Designing an antibody against the molybdopterin synthase sulfur carrier subunit

How does an antibody grip a surface where charged side chains sit among aromatic rings and prolines? Covering nonpolar atoms is generally favorable, but covering a charge strips away its water, a cost that a polar partner must repay. That is the problem posed by this patch of helices and loops on the molybdopterin synthase sulfur carrier subunit from Betaproteobacteria.

Target sequence: MHIQVKFFASLREKLGVSQMSLDLPHEVKTIGDLRLELAKYSPGWDEIFAPQQNMRAAQHQVMVESTTLLEDGAEIAFFPPVTGG

Starting antibody Fv: VH: DVQLQESGPSLVKPSQTLSLTCSVTGDSITRRAWSWIRKFPGNRLEYMGFVDFKGITYYNPSLKSRISITRDTSKNQYYLDLNSVTTEDTATYYCANVLGDYWGQGTLVTVSA VL: DIVLTQSPATLSVTPGNSVSLSCRASQSVSSSLHWYQQKSHESPRLLIKYASTLESGIPSRFSGSGSGTDFTLSINSVETEDFGMYFCQQRKTLLRTFGGGTKLEIK

All structures and binding effects here are computed rather than measured. Numbering runs sequentially along each chain; antibody residues carry VH or VL, and all others belong to the target. Each candidate is made from, and compared with, the incumbent, the best design so far.

1. Q: What is the net effect of VH A33V with VH F50S? A: A predicted loss in binding. VH A33 in CDR-H1 touches S42 and hydrogen bonds, backbone to backbone, with K40 and Y41, while VH F50 in CDR-H2 rests on P43. The candidate cannot be placed reliably. Valine may crowd the backbone, or serine may leave the proline uncovered.

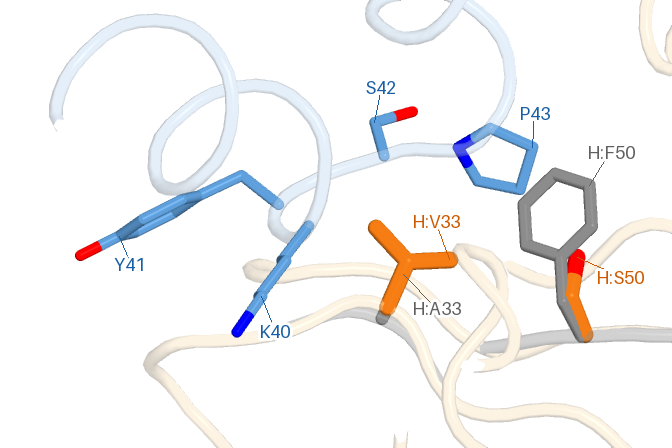
VH A33V and VH F50S overlaid on the earlier pose near K40 to P43, with old side chains gray, new ones orange and target residues blue. In every panel, a dashed line is a polar contact in that particular model; a bond that most other predictions lack is treated as absent in the text.

2. Q: How would VH K54T change engagement with the target? A: It is predicted to weaken it. This CDR-H2 lysine only grazes L15 and G16, and the threonine version has no dependable pose, so the contacts do not explain the loss.

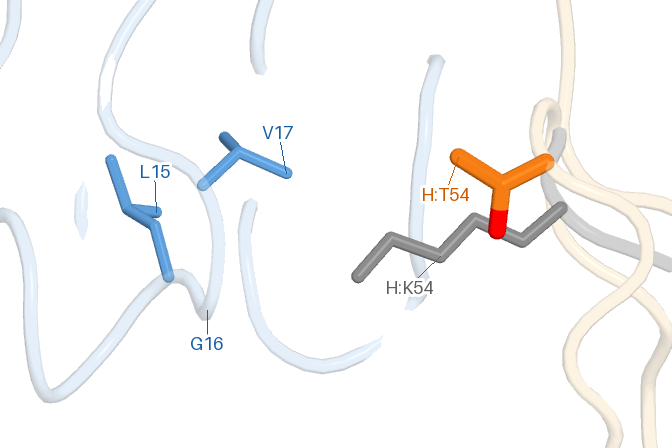
VH K54T beside target L15, G16 and V17.

3. Q: Keep, cut or indifferent on VL R91Y with VL R96G? A: Cut; modelled binding worsens. Both CDR-L3 arginines form salt bridges with D46, and VL R96 also lies against P43 and hydrogen bonds to its backbone. The new pose is uncertain, but removing both positive partners of an aspartate is a plausible cost.

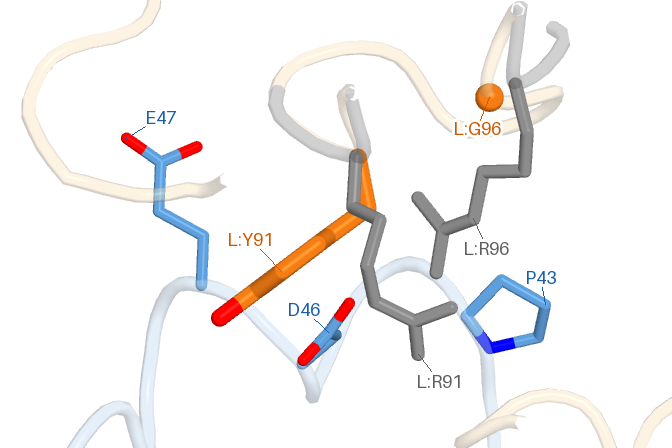
VL R91Y and VL R96G overlaid on the earlier pose near P43, D46 and E47.

4. Q: What is the net effect of VH F53H? A: A computed loss. The CDR-H2 phenylalanine nestles against Y41 and W45, its backbone bonding to that of Y41. Histidine yields no trustworthy pose; its smaller, more polar ring probably suits these aromatic neighbors less well.

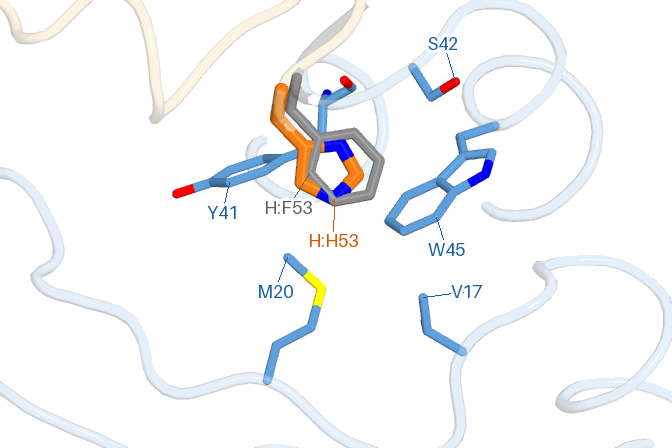
VH F53H among target M20, Y41 and W45.

5. Q: How would VH D52S with VL R96K change engagement? A: It is expected to weaken. VH D52 in CDR-H2 hydrogen bonds to S42, while VL R96 links P43 and D46. The new contacts are unresolved. Serine has less reach, and lysine keeps the charge without arginine's broad hydrogen-bonding head, so either could be responsible.

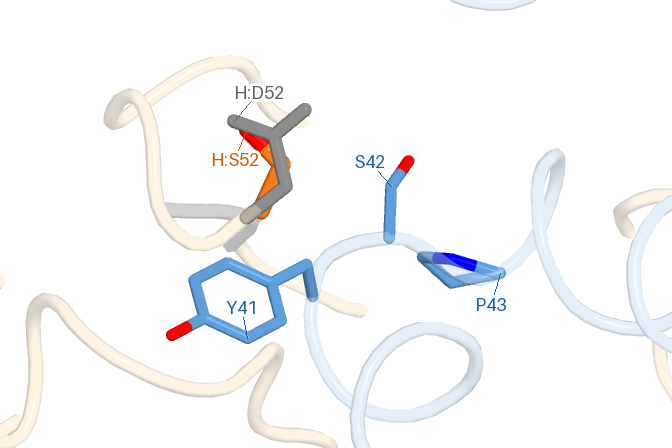
VH D52S overlaid on the earlier pose near Y41, S42 and P43.

6. Q: What is the call on VH R32F with VH F53M? A: Cut; predicted binding worsens. VH R32 in CDR-H1 pairs with E37, lies along K40 and Y41, and hydrogen bonds to Y41. Phenylalanine cannot supply those polar bonds, and methionine removes the ring beside Y41 and W45. Either may matter, though no reliable pose emerges.

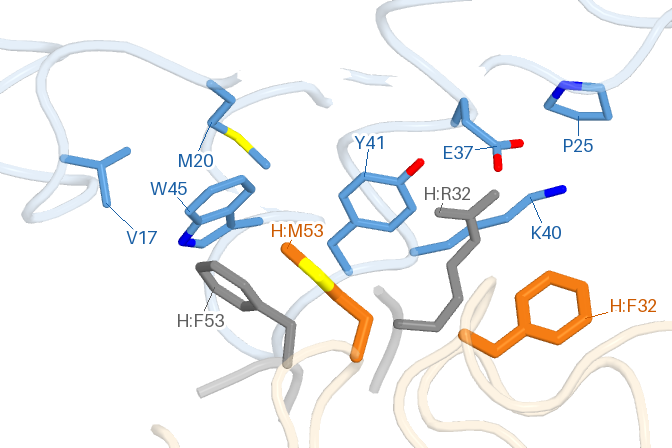
VH R32F and VH F53M near target E37, K40, Y41 and W45.

7. Q: What is the net effect of VL Y50N with VL K92N? A: Essentially none is predicted, so the starting design stays. VL Y50 in CDR-L2 covers L36, D46, A50 and P51, where asparagine makes no lasting contact. In CDR-L3, VL N92 gives up lysine's salt bridge to E47. Elsewhere, VH D101 loses its bridge to K40, but VH F53 reaches M20 and VH L99 reaches D46, perhaps compensating.

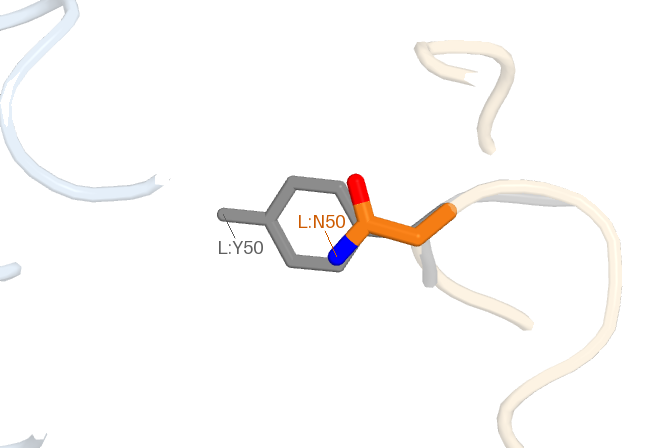
VL Y50N, with the old binder overlaid on the new pose and no target residue near enough to draw.

8. Q: How would VL Y50W change engagement? A: It strengthens predicted engagement, and this candidate becomes the incumbent. Tryptophan keeps tyrosine's neighbors and the hydrogen bond to D46, then adds contact with A39 and hydrogen bonds to the D46 backbone and, through its own backbone, to Q52. The larger ring likely covers this partly nonpolar patch more fully while still offering a donor.

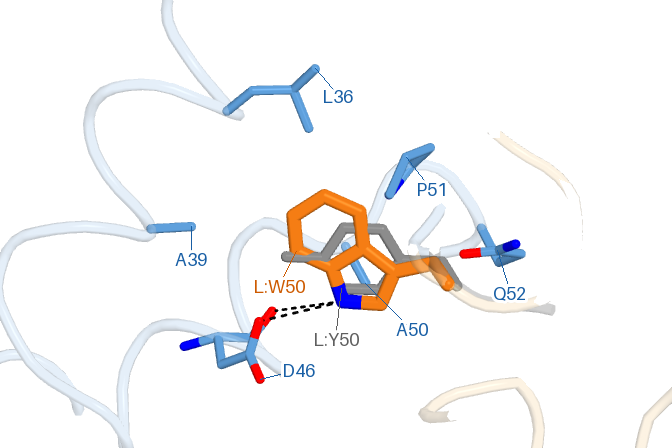
VL Y50W with target L36, A39, D46, A50, P51 and Q52.

9. Q: Keep, cut or indifferent on VH R31H with VH K54N? A: Cut; computed binding worsens. In the incumbent, VH R31 of CDR-H1 leans on Y41, and VH K54 skims L15 to V17. Both substitutions shorten a side chain and reduce positive charge, but without a credible pose the cause stays open.

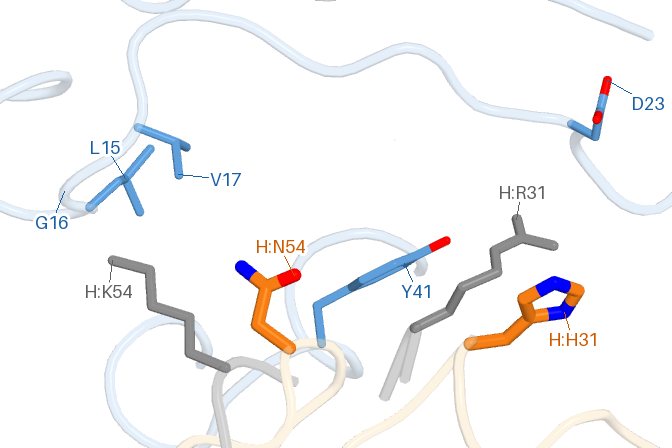
VH R31H and VH K54N near target L15, V17, D23 and Y41.

10. Q: What is the net effect of VL S32Y? A: A predicted loss. This CDR-L1 serine only brushes E47. The tyrosine candidate has no settled placement, possibly because the ring needs more room than this edge offers.

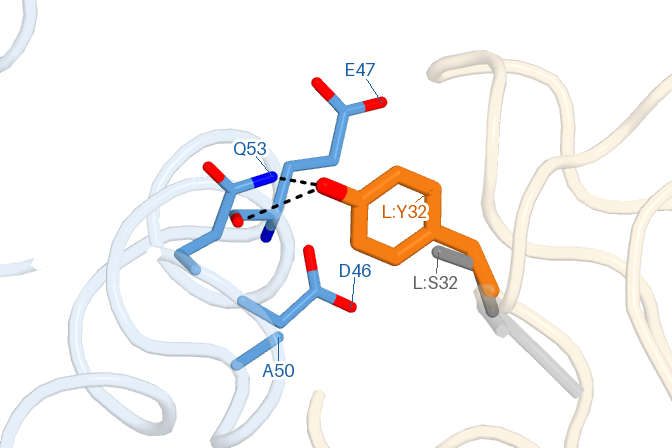
VL S32Y near target D46, E47, A50 and Q53.

11. Q: How would VH A33G with VH F50Y change engagement? A: Modelled engagement strengthens, and both carry forward. In the incumbent, VH A33 touches S42 and P43 and bonds to the K40 backbone. Glycine sheds that packing but recovers the backbone bond to Y41, perhaps by allowing a closer approach. VH Y50 still covers P43, while VH R31 leaves Y41. Neither substitution can be credited alone.

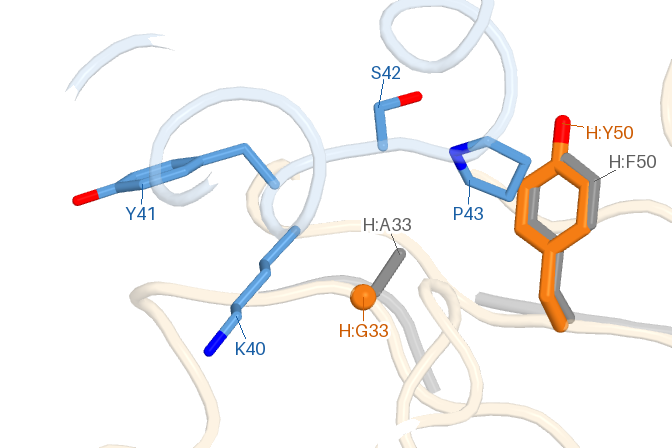
VH A33G and VH F50Y beside target K40 to P43.

12. Q: What is the call on VH R32W with VL K92R? A: Keep both; predicted binding improves greatly. VH W32 trades the E37 salt bridge for a hydrogen bond and still lies against K40 and Y41. VH R31 now bridges to E37 and touches P25, and VH F53 reaches M20. VL R92 preserves the E47 bridge, though VL R96 loses its bridge to D46. The gain may come from a broad ring fitting while its neighbor takes over the charge pairing, but the substitutions are not tested separately.

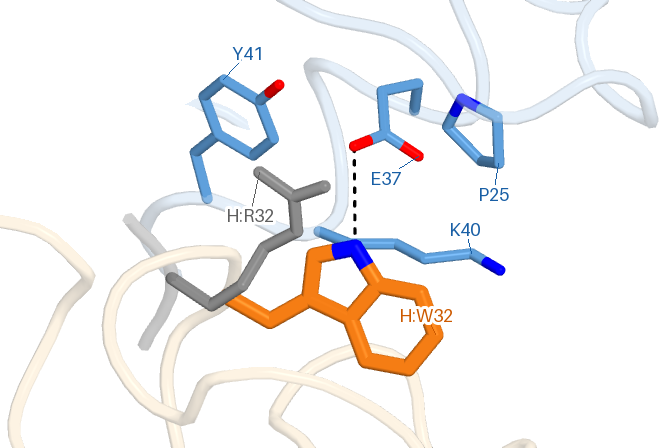
VH R32W with target P25, E37, K40 and Y41.

13. Q: What is the net effect of VH R31F with VL W50N? A: A large predicted loss, with no convincing pose. Phenylalanine cannot pair with E37, and asparagine is too small to span tryptophan's patch around L36 and P51. Since VL N50 is tolerated in candidate 7, in a different background, it should not take all the blame.

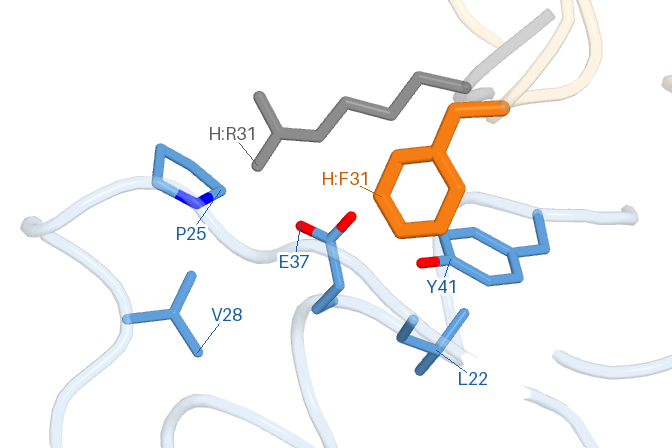
VH R31F overlaid on the earlier pose near P25, V28, E37 and Y41.

14. Q: How would VL S32G with VL R92M change engagement? A: Computed engagement weakens. Glycine grazes E47 as serine does, but methionine loses the E47 salt bridge and finds no stable contact, although VL R96 regains its bridge to D46. The lost charge is a reasonable suspect, yet candidate 7 loses it without net harm, so context probably matters.

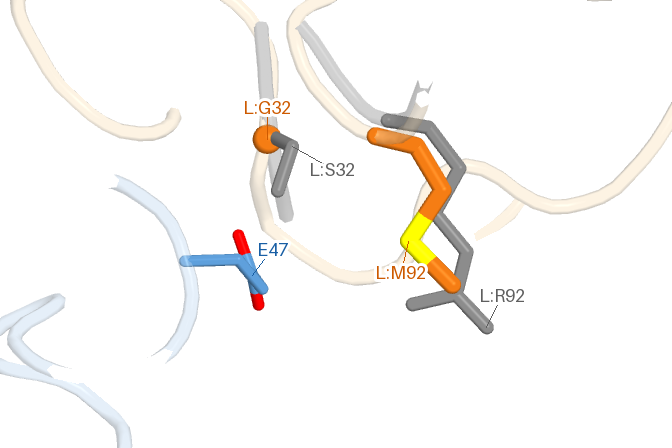
VL S32G and VL R92M beside target E47.

15. Q: Keep, cut or indifferent on VH G33H with VL L94D? A: Cut; predicted binding worsens sharply, and the pose is unresolved. Histidine adds bulk where glycine meets the backbone of K40 and Y41. Aspartate puts a charge where the CDR-L3 leucine touches nonpolar P43. Both could hurt.

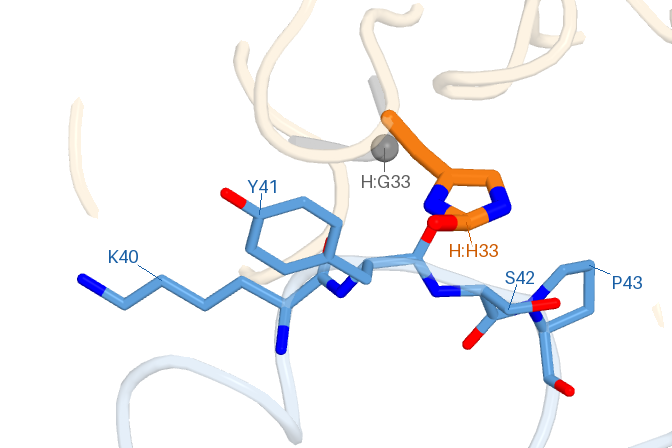
VH G33H beside target K40 to P43.

16. Q: What is the net effect of VH G33Q alone? A: A large computed loss, this time traceable to one position. No reliable pose shows what replaces glycine's backbone bonds, but glutamine probably obstructs the close approach they need. The valine and histidine candidates fit that reading.

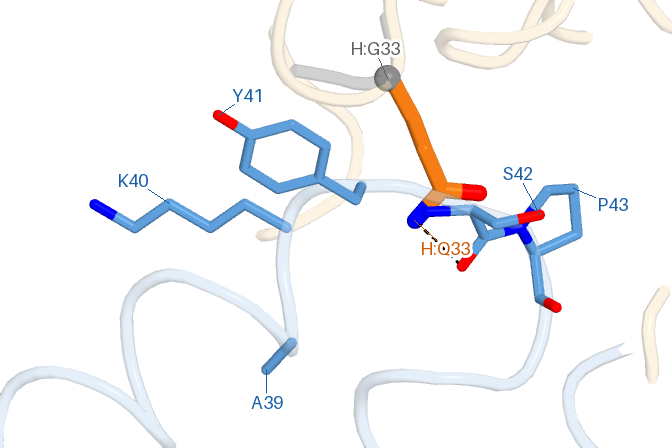
VH G33Q beside target A39 to P43.

17. Q: How would VH Y50N with VL S32G change engagement? A: Predicted engagement is about unchanged, and the incumbent stays. Asparagine still touches P43, although VH V98 and VL R96 stop packing against it, and glycine gives up a marginal contact with E47. A ring at VH 50 therefore seems dispensable in this background.

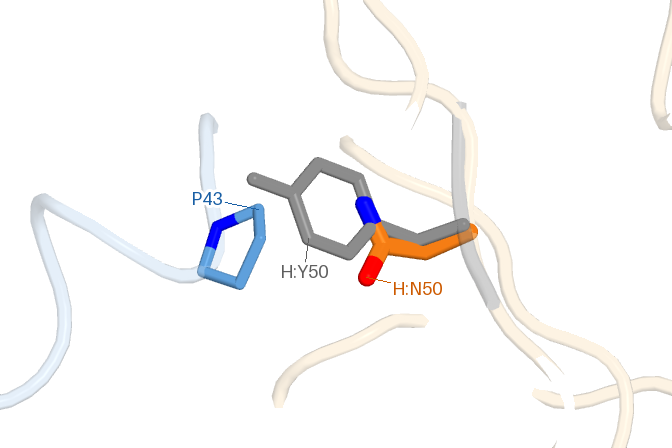
VH Y50N beside target P43.

The best design is candidate 12, whose predicted binding is far better than that of the start, with a confidently modelled interface. It carries VH R32W, VH A33G, VH F50Y, VL Y50W and VL K92R.

Final sequence: VH: DVQLQESGPSLVKPSQTLSLTCSVTGDSITRWGWSWIRKFPGNRLEYMGYVDFKGITYYNPSLKSRISITRDTSKNQYYLDLNSVTTEDTATYYCANVLGDYWGQGTLVTVSA VL: DIVLTQSPATLSVTPGNSVSLSCRASQSVSSSLHWYQQKSHESPRLLIKWASTLESGIPSRFSGSGSGTDFTLSINSVETEDFGMYFCQQRRTLLRTFGGGTKLEIK

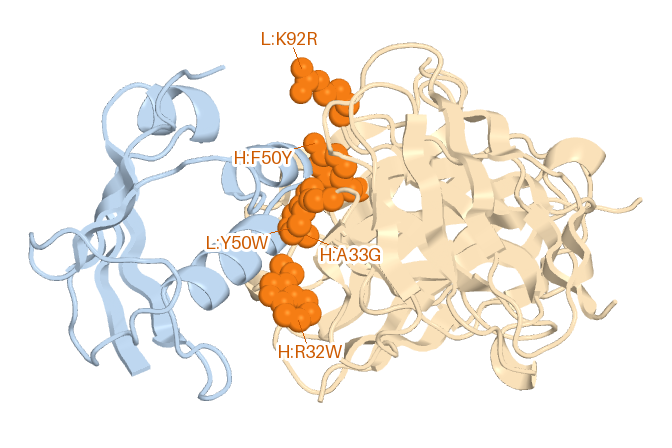
The final complex, with the target pale blue, the binder pale orange and side chains that differ from the start as orange spheres.

What does this target want? The predictions favor close backbone pairing with K40 and Y41, with glycine at VH 33. Around it they favor aromatic surfaces: tryptophan at VH 32 along K40 and Y41, and phenylalanine at VH 53 against M20, Y41 and W45. Tryptophan at VL 50, covering the patch around L36, A39 and P51, is the only gain isolated to one substitution.

The favored design also gives the target's charges partners: VH R31 for E37, VL R91 for D46, VL R92 for E47 and the untested VH D101 for K40. VH D52 hydrogen bonds to S42, while VL L94, VL R96 and the more tolerant VH 50 surround P43. The predictions argue most strongly against bulk at VH 33, and also against tyrosine at VL 32, histidine at VH 53 and threonine at VH 54. Removing positive partners of the acidic residues usually fares poorly too, though that evidence comes from paired substitutions.